# Changing a minibinder against a Fic family protein

Target, a Fic family protein from Eubacteriales: MKRTEEQLDAKQILSVIEKYSLALDLLDAYDHQNMKRPEGGNTIYILSYQECRKVIDSMGYGESSDVFGNEKDDSFKGSIGAIYQTFAGQEVYPSLEEKAANLLYFITKNHSFSDGNKRIAAAIFLYFMDRNQALFLDGEKIISDHTLVALTIMIAESRPEEKEMMISVIMNCLK

Starting binder: DSNYPEKIVQRFFDAFQRVIEEFGFDEDDEDYKELLEVFFAFLEYFYRYKGLSREEVEEFWEEFQ

In silico complex, binder last:
Amino acid sequence: MKRTEEQLDAKQILSVIEKYSLALDLLDAYDHQNMKRPEGGNTIYILSYQECRKVIDSMGYGESSDVFGNEKDDSFKGSIGAIYQTFAGQEVYPSLEEKAANLLYFITKNHSFSDGNKRIAAAIFLYFMDRNQALFLDGEKIISDHTLVALTIMIAESRPEEKEMMISVIMNCLK
Amino acid sequence: DSNYPEKIVQRFFDAFQRVIEEFGFDEDDEDYKELLEVFFAFLEYFYRYKGLSREEVEEFWEEFQ
């Protein structure tokens, strides 16, 4: 008996992205609609912990891991809040792209879950872009599924002192 | 390895290679082309800001293809 299809890390992440993207497409919220932010571009959707928890819970359906999405501490809530952080009355991450890149980075790096950290990071990133009407441009996804997988793995391979490089690369991919 | 930009780039190059091997892209795959763009953006960052030489950029790029 041969074990030739052990699911690799990248393939697990891709599977989640494809499945979740399909679910978003089936809701028809993103077909041919204008995917740019509203002209008041300083109004960025405020992501709540509770809605993210619902996304994670829906992802856990049918997976073999009983610990998928189980939070080890309060760091996930912290990761969500961090993208809206201010210092001296000014947002630390003022643009949509900065918030999205840091969200992907924080969830991947903070390791808040017993299982599924990279998969959850990718899904929450897609959800955030979607709620900002920024996931699609002219009917095409702003970032390919394979690119998002690669970025997520690169973040996991990075060291904390390499954060600025990672954010720069992620933001470049969102242009 | 943080003192030498090429060592940092090598670590990410190896991670990218594992991703590419895992997916096993077909010829003319547009997703593969987008991954190359990601790696190039990464090389460009190091060239511009971290002291990676032009020669090293070219070497990594040729090895990646």

All structures and binding outcomes here are computed rather than measured, and they may be mistaken.

1. Is the binder variant R11A/R18E/D31M/F46Q predicted to out-bind the starting design, the baseline? No, it falls far short, with no reliable placement on the target. In the baseline, binder Arg11 and Arg18 form salt bridges with target Glu162 and Glu157, Asp31 hydrogen-bonds to target His146, and Phe46 rests on target Met165. Losing both bridges plausibly hurts, though no change is tested alone.

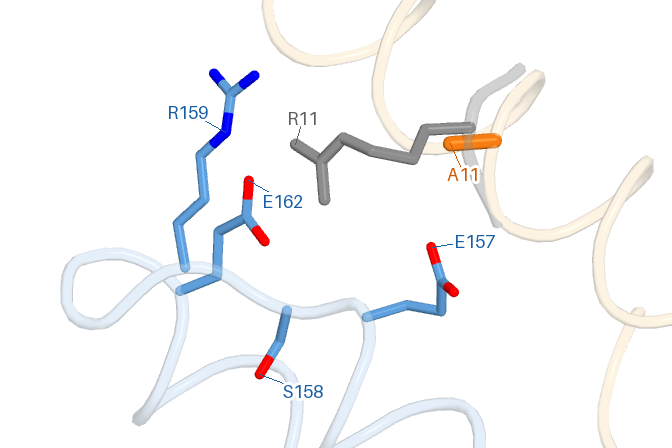
R11A, laid onto the earlier design's pose near target Glu157, Arg159 and Glu162, with the old side chain gray, the new one orange and target residues blue. Dashes in these pictures mark polar contacts in a single prediction; the discussion ignores those that don't recur across predictions.

2. True or false: E22K would boost predicted affinity. False; it drops sharply, and the binding mode becomes uncertain. Binder Glu22, in the first helix, hydrogen-bonds to the backbone of target Asp9, Ala10 and Lys11. Lysine cannot accept hydrogen bonds from backbone amides and may also repel target Lys11.

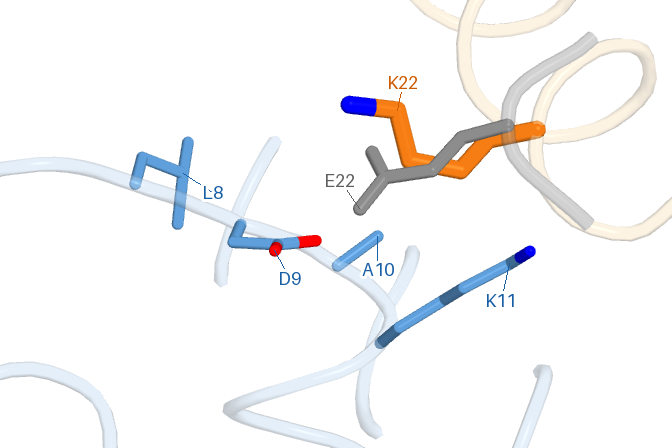
E22K beside target Leu8, Asp9, Ala10 and Lys11.

3. In modelled binding, is I8Y/E34N an improvement or a regression? A large regression, leaving no dependable complex. Binder Ile8 only grazes target Glu162, while Glu34 hydrogen-bonds to target Ser144. Either tyrosine's bulk or the lost negative charge could be responsible.

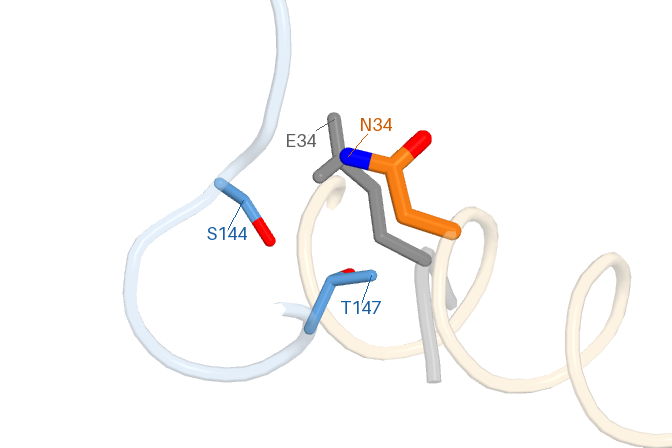
E34N near target Ser144 and Thr147.

4. Does E21K/E34D strengthen, weaken or preserve binding, as best the prediction can tell? It strengthens it, and this design becomes the baseline. Binder Asp34 keeps the hydrogen bond to target Ser144 with a shorter acidic side chain, and position 21 has no lasting target contact before or after. Binder Glu22 gains target Gln7, while Phe12 and Phe42 lose target Glu162 and Val169, respectively. These shifts do not clearly explain the gain.

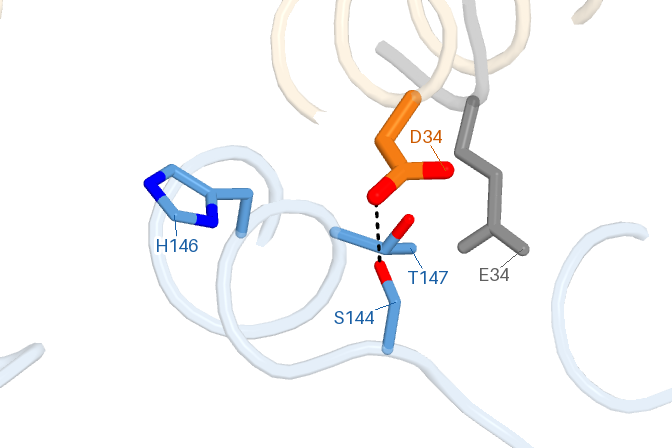
E34D near target Ser144, His146 and Thr147.

5. With D1E/D31T, would you expect a stronger or weaker binder? Much weaker, as computed. Binder Glu1 loses the faint contact that Asp1 has with target Arg159, and Thr31 lies against target His146 just as Asp31 does. So small a difference leaves the drop unexplained.

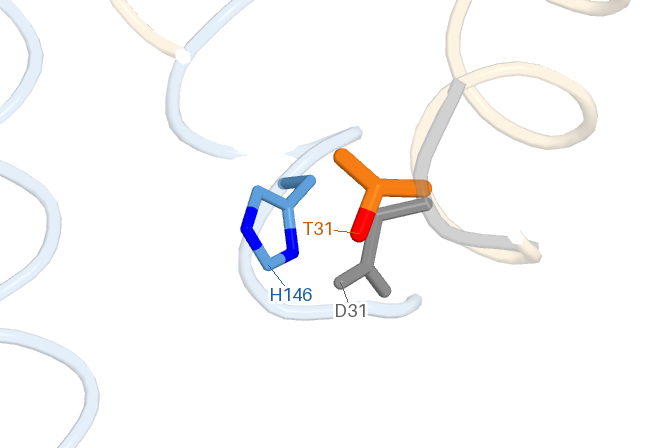
D31T beside target His146.

6. Can D31N/Y45H out-bind the baseline in the model? No, it falls well short, and its position on the target is unresolved. Binder Asp31 touches target His146, and Tyr45, in the second helix, covers target Met165 and Ser168. A smaller, more polar histidine may cover the methionine poorly, but the change at 31 could also contribute.

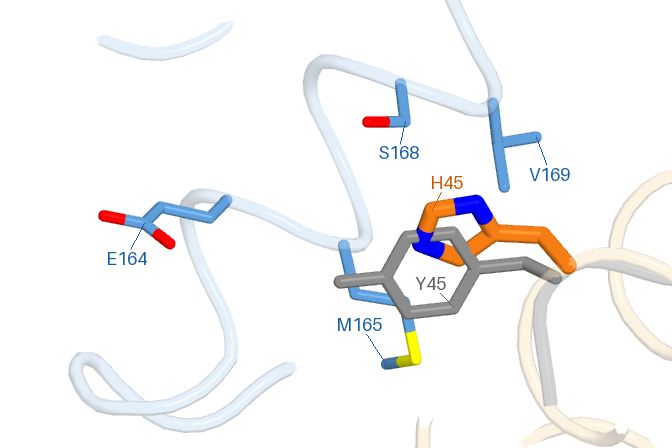
Y45H near target Glu164, Met165, Ser168 and Val169.

7. True or false: F42N/F46W would raise computed affinity. False; it falls steeply, and no trustworthy arrangement emerges. Binder Phe42 lies against target Met154 and Met165, and Phe46 also meets that Met165. Asparagine may be too polar for this greasy patch, or tryptophan too large.

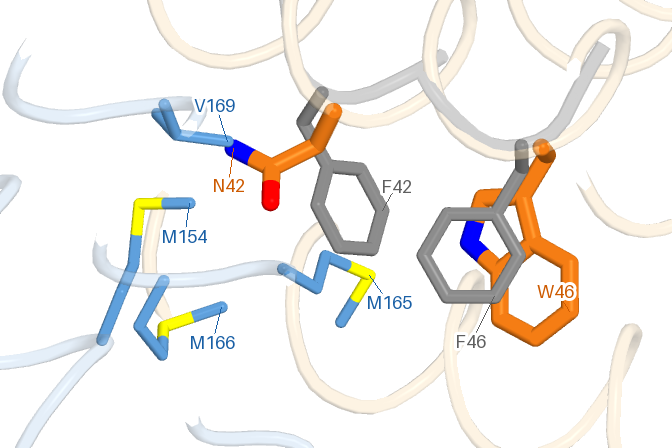
F42N and F46W near target Met154, Met165, Met166 and Val169.

8. For predicted binding, is E22H/D31E an improvement or a regression? A severe regression, with no clear docking position. Baseline Glu22 hydrogen-bonds to the backbone of target Leu8 and Lys11, and Asp31 sits against target His146. Like lysine earlier, histidine removes the carboxylate at 22, a likely cause, although the longer Glu31 may share the blame.

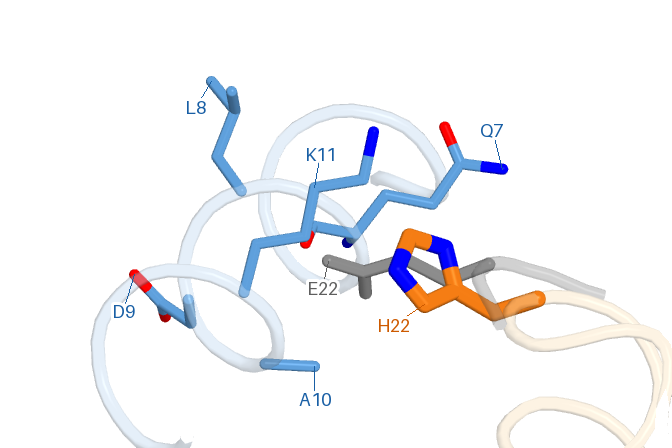
E22H beside target residues Gln7 through Lys11.

9. What is your estimate for F12H/R18T/V19A/F25L: does it strengthen, weaken or preserve binding? It greatly weakens it, by this estimate, and the model cannot place the binder with confidence. Binder Phe12 nestles among target Met154, Met165 and Met166, Arg18 pairs with target Glu157, Val19 touches target Ile153, and Phe25 meets target His146. Nonpolar bulk and a salt bridge go together, so their effects cannot be separated.

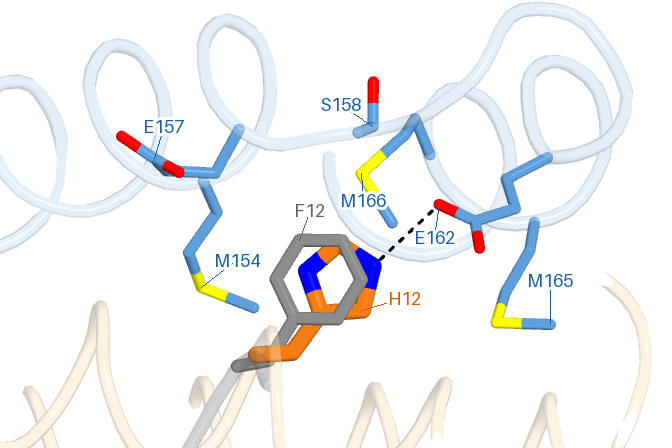
F12H among target Met154, Glu157, Met165 and Met166.

10. Would you call F23L/D31P/A41L/F46L a stronger or weaker binder? Stronger, by prediction, and it is the new baseline. Binder Leu41 packs against target Val169 and Asn172, which alanine hardly reaches. Leu23 keeps target Ala10, Lys11 and Leu14 but gives up His146 and Val149. Binder Pro31 and Leu46 retain target His146 and Met165, respectively, and Phe42 gains target Met166 and Val169. Fuller packing around target Val169 may help, but the credit belongs to the whole set.

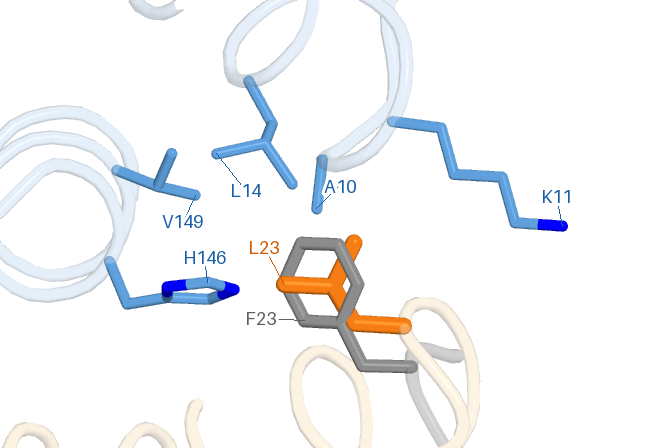
F23L near target Ala10, Lys11, Leu14, His146 and Val149.

11. Is A15M/R18H/L35Q/Y45V expected to out-bind the baseline? No, it trails far behind. Binder Met15 makes fuller contact with target Ile153, Met154 and Glu157, and Val45 adds target Val169. However, His18 loses the salt bridge to target Glu157, and Gln35 trades packing on target His146 and Ala150 for a hydrogen bond to that histidine's backbone. Binder Phe12, Phe16 and Leu23 also shed hydrophobic contacts. The losses seem to outweigh the additions.

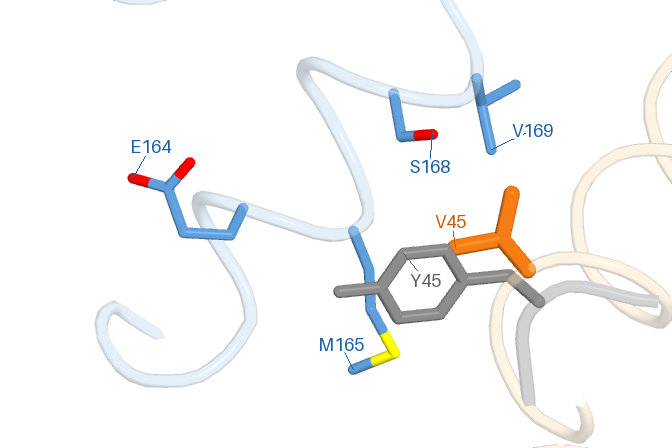
Y45V near target Glu164, Met165, Ser168 and Val169.

12. True or false: F12H alone would boost modelled affinity. False; it goes down markedly. Binder His12 stays against target Met154, Ser158 and Met166 and gains a hydrogen bond to target Glu162, but loses Met165. Binder Phe16 and Tyr45 also lose their methionine contacts. One hydrogen bond apparently cannot pay for putting a polar ring in this nonpolar pocket.

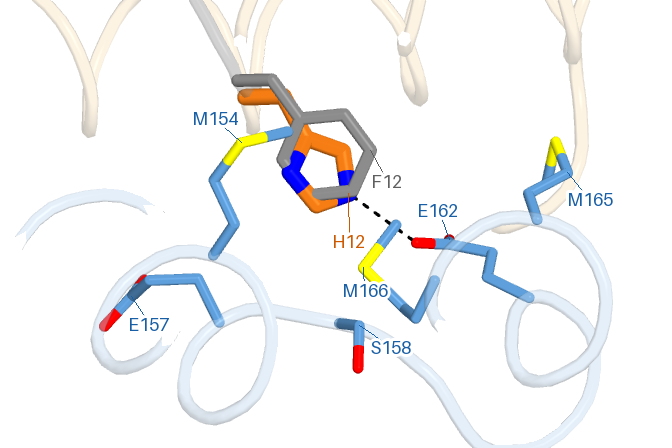
F12H near target Met154, Glu162, Met165 and Met166.

13. In computed binding, is F42V an improvement or a regression? An improvement, and it is carried forward as the baseline. Binder Phe42 presses on target Met154, Met165, Met166 and Val169, whereas valine only brushes Met154, Met165 and Val169. Binder Val38 gains target Ala150. A smaller nonpolar side chain may let the helix settle more comfortably, though the contacts alone do not establish this.

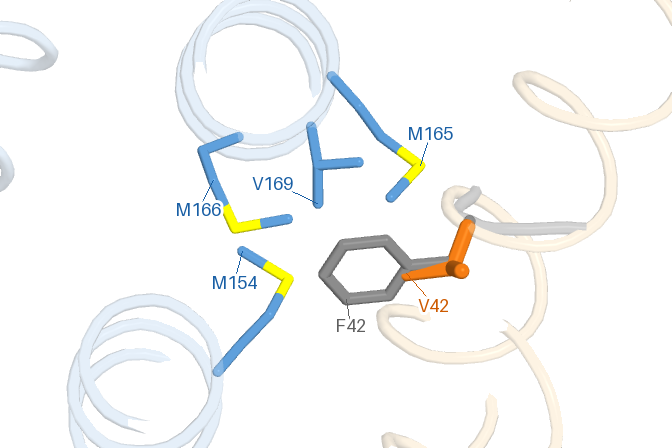
F42V near target Met154, Met165, Met166 and Val169.

14. Would you estimate that S2A/Y49N strengthens, weakens or preserves binding? It roughly preserves it, according to the prediction, so the baseline stays. Binder Ser2 hydrogen-bonds to target Arg159, and Ala2 does so through its backbone, suggesting that the hydroxyl is dispensable. Neither residue at binder position 49 holds a steady target contact.

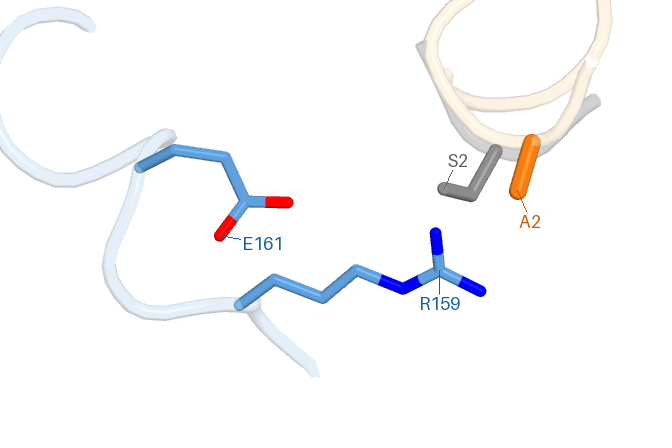
S2A near target Arg159 and Glu161.

15. If F25V/L41M/V42A/Y45F were made, would the predicted binder be stronger or weaker? Far weaker. Binder positions 25 and 42 keep their light contacts, and Met41 adds target Cys173. Phe45, lacking tyrosine's hydroxyl, keeps target Ser168 but moves from Glu164 and Met165 toward Val169 and Asn172. Uncovering target Met165 may matter, or alanine may be too small at 42; neither is isolated.

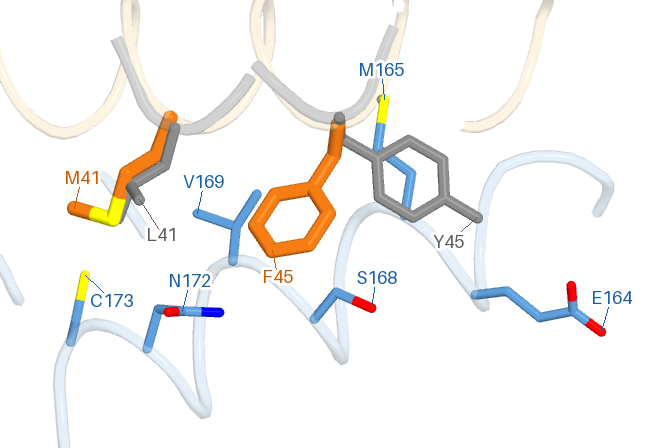
Y45F and L41M near target Met165, Ser168, Val169, Asn172 and Cys173.

16. Can V38I/R54K out-bind the baseline, as modelled? No, it about ties, and the baseline is kept. Binder Ile38 retains target Leu151 and exchanges Ala150 for Thr147 and Met154, so this site seems to accept either branched hydrophobic residue. Position 54, in the binder's third helix, makes no lasting target contact either way.

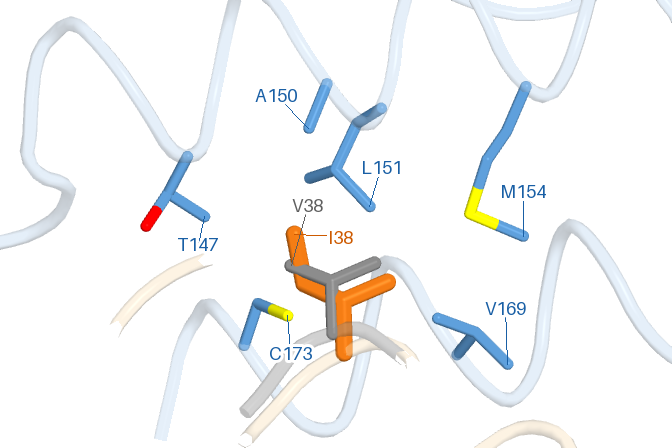
V38I near target Thr147, Ala150, Leu151 and Met154.

17. True or false: L35K would increase predicted affinity. False; it decreases greatly, and no convincing complex forms in the model. Binder Leu35 packs against target His146 and Ala150. Burying a charge there is probably costly, which also fits the poor showing of the design with polar Gln35.

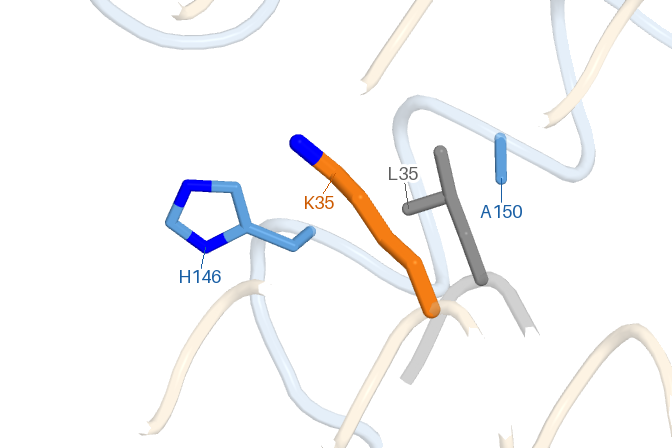
L35K beside target His146 and Ala150.

The best design overall is number 13, which carries E21K/F23L/D31P/E34D/A41L/F42V/F46L. It is predicted to bind far better than the starting design, with a confidently modelled interface.

Final binder: DSNYPEKIVQRFFDAFQRVIKELGFDEDDEPYKDLLEVFFLVLEYLYRYKGLSREEVEEFWEEFQ

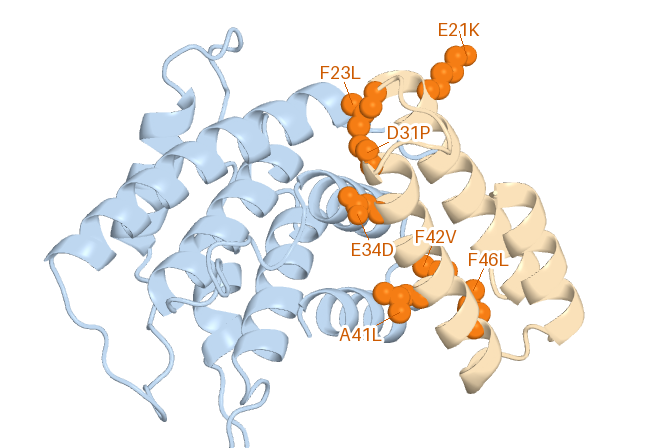
The final complex, with the target pale blue, the binder pale orange and side chains that differ from the start as orange spheres.

The predictions favor a nonpolar core on the binder's first two helices. Phe12 and Phe16 cover the target's methionine patch around Met154, Leu35 and valine or isoleucine at 38 lie near target Ala150 and Leu151, and a modest valine does better than phenylalanine at 42. Leu23, Pro31, Leu41 and Leu46 are favored as a group, and Tyr45 is best kept over target Met165.

Around that core, the predictions favor binder Glu22 against the target backbone near Ala10, Asp34 at target Ser144, and Arg11 and Arg18 opposite target Glu162 and Glu157, although the arginines are never changed alone. Binder positions 2, 49 and 54 appear tolerant. The clearest things to avoid are a polar ring at 12, a positive charge at 22 or 35, and the assumption that more contacts mean better predicted binding.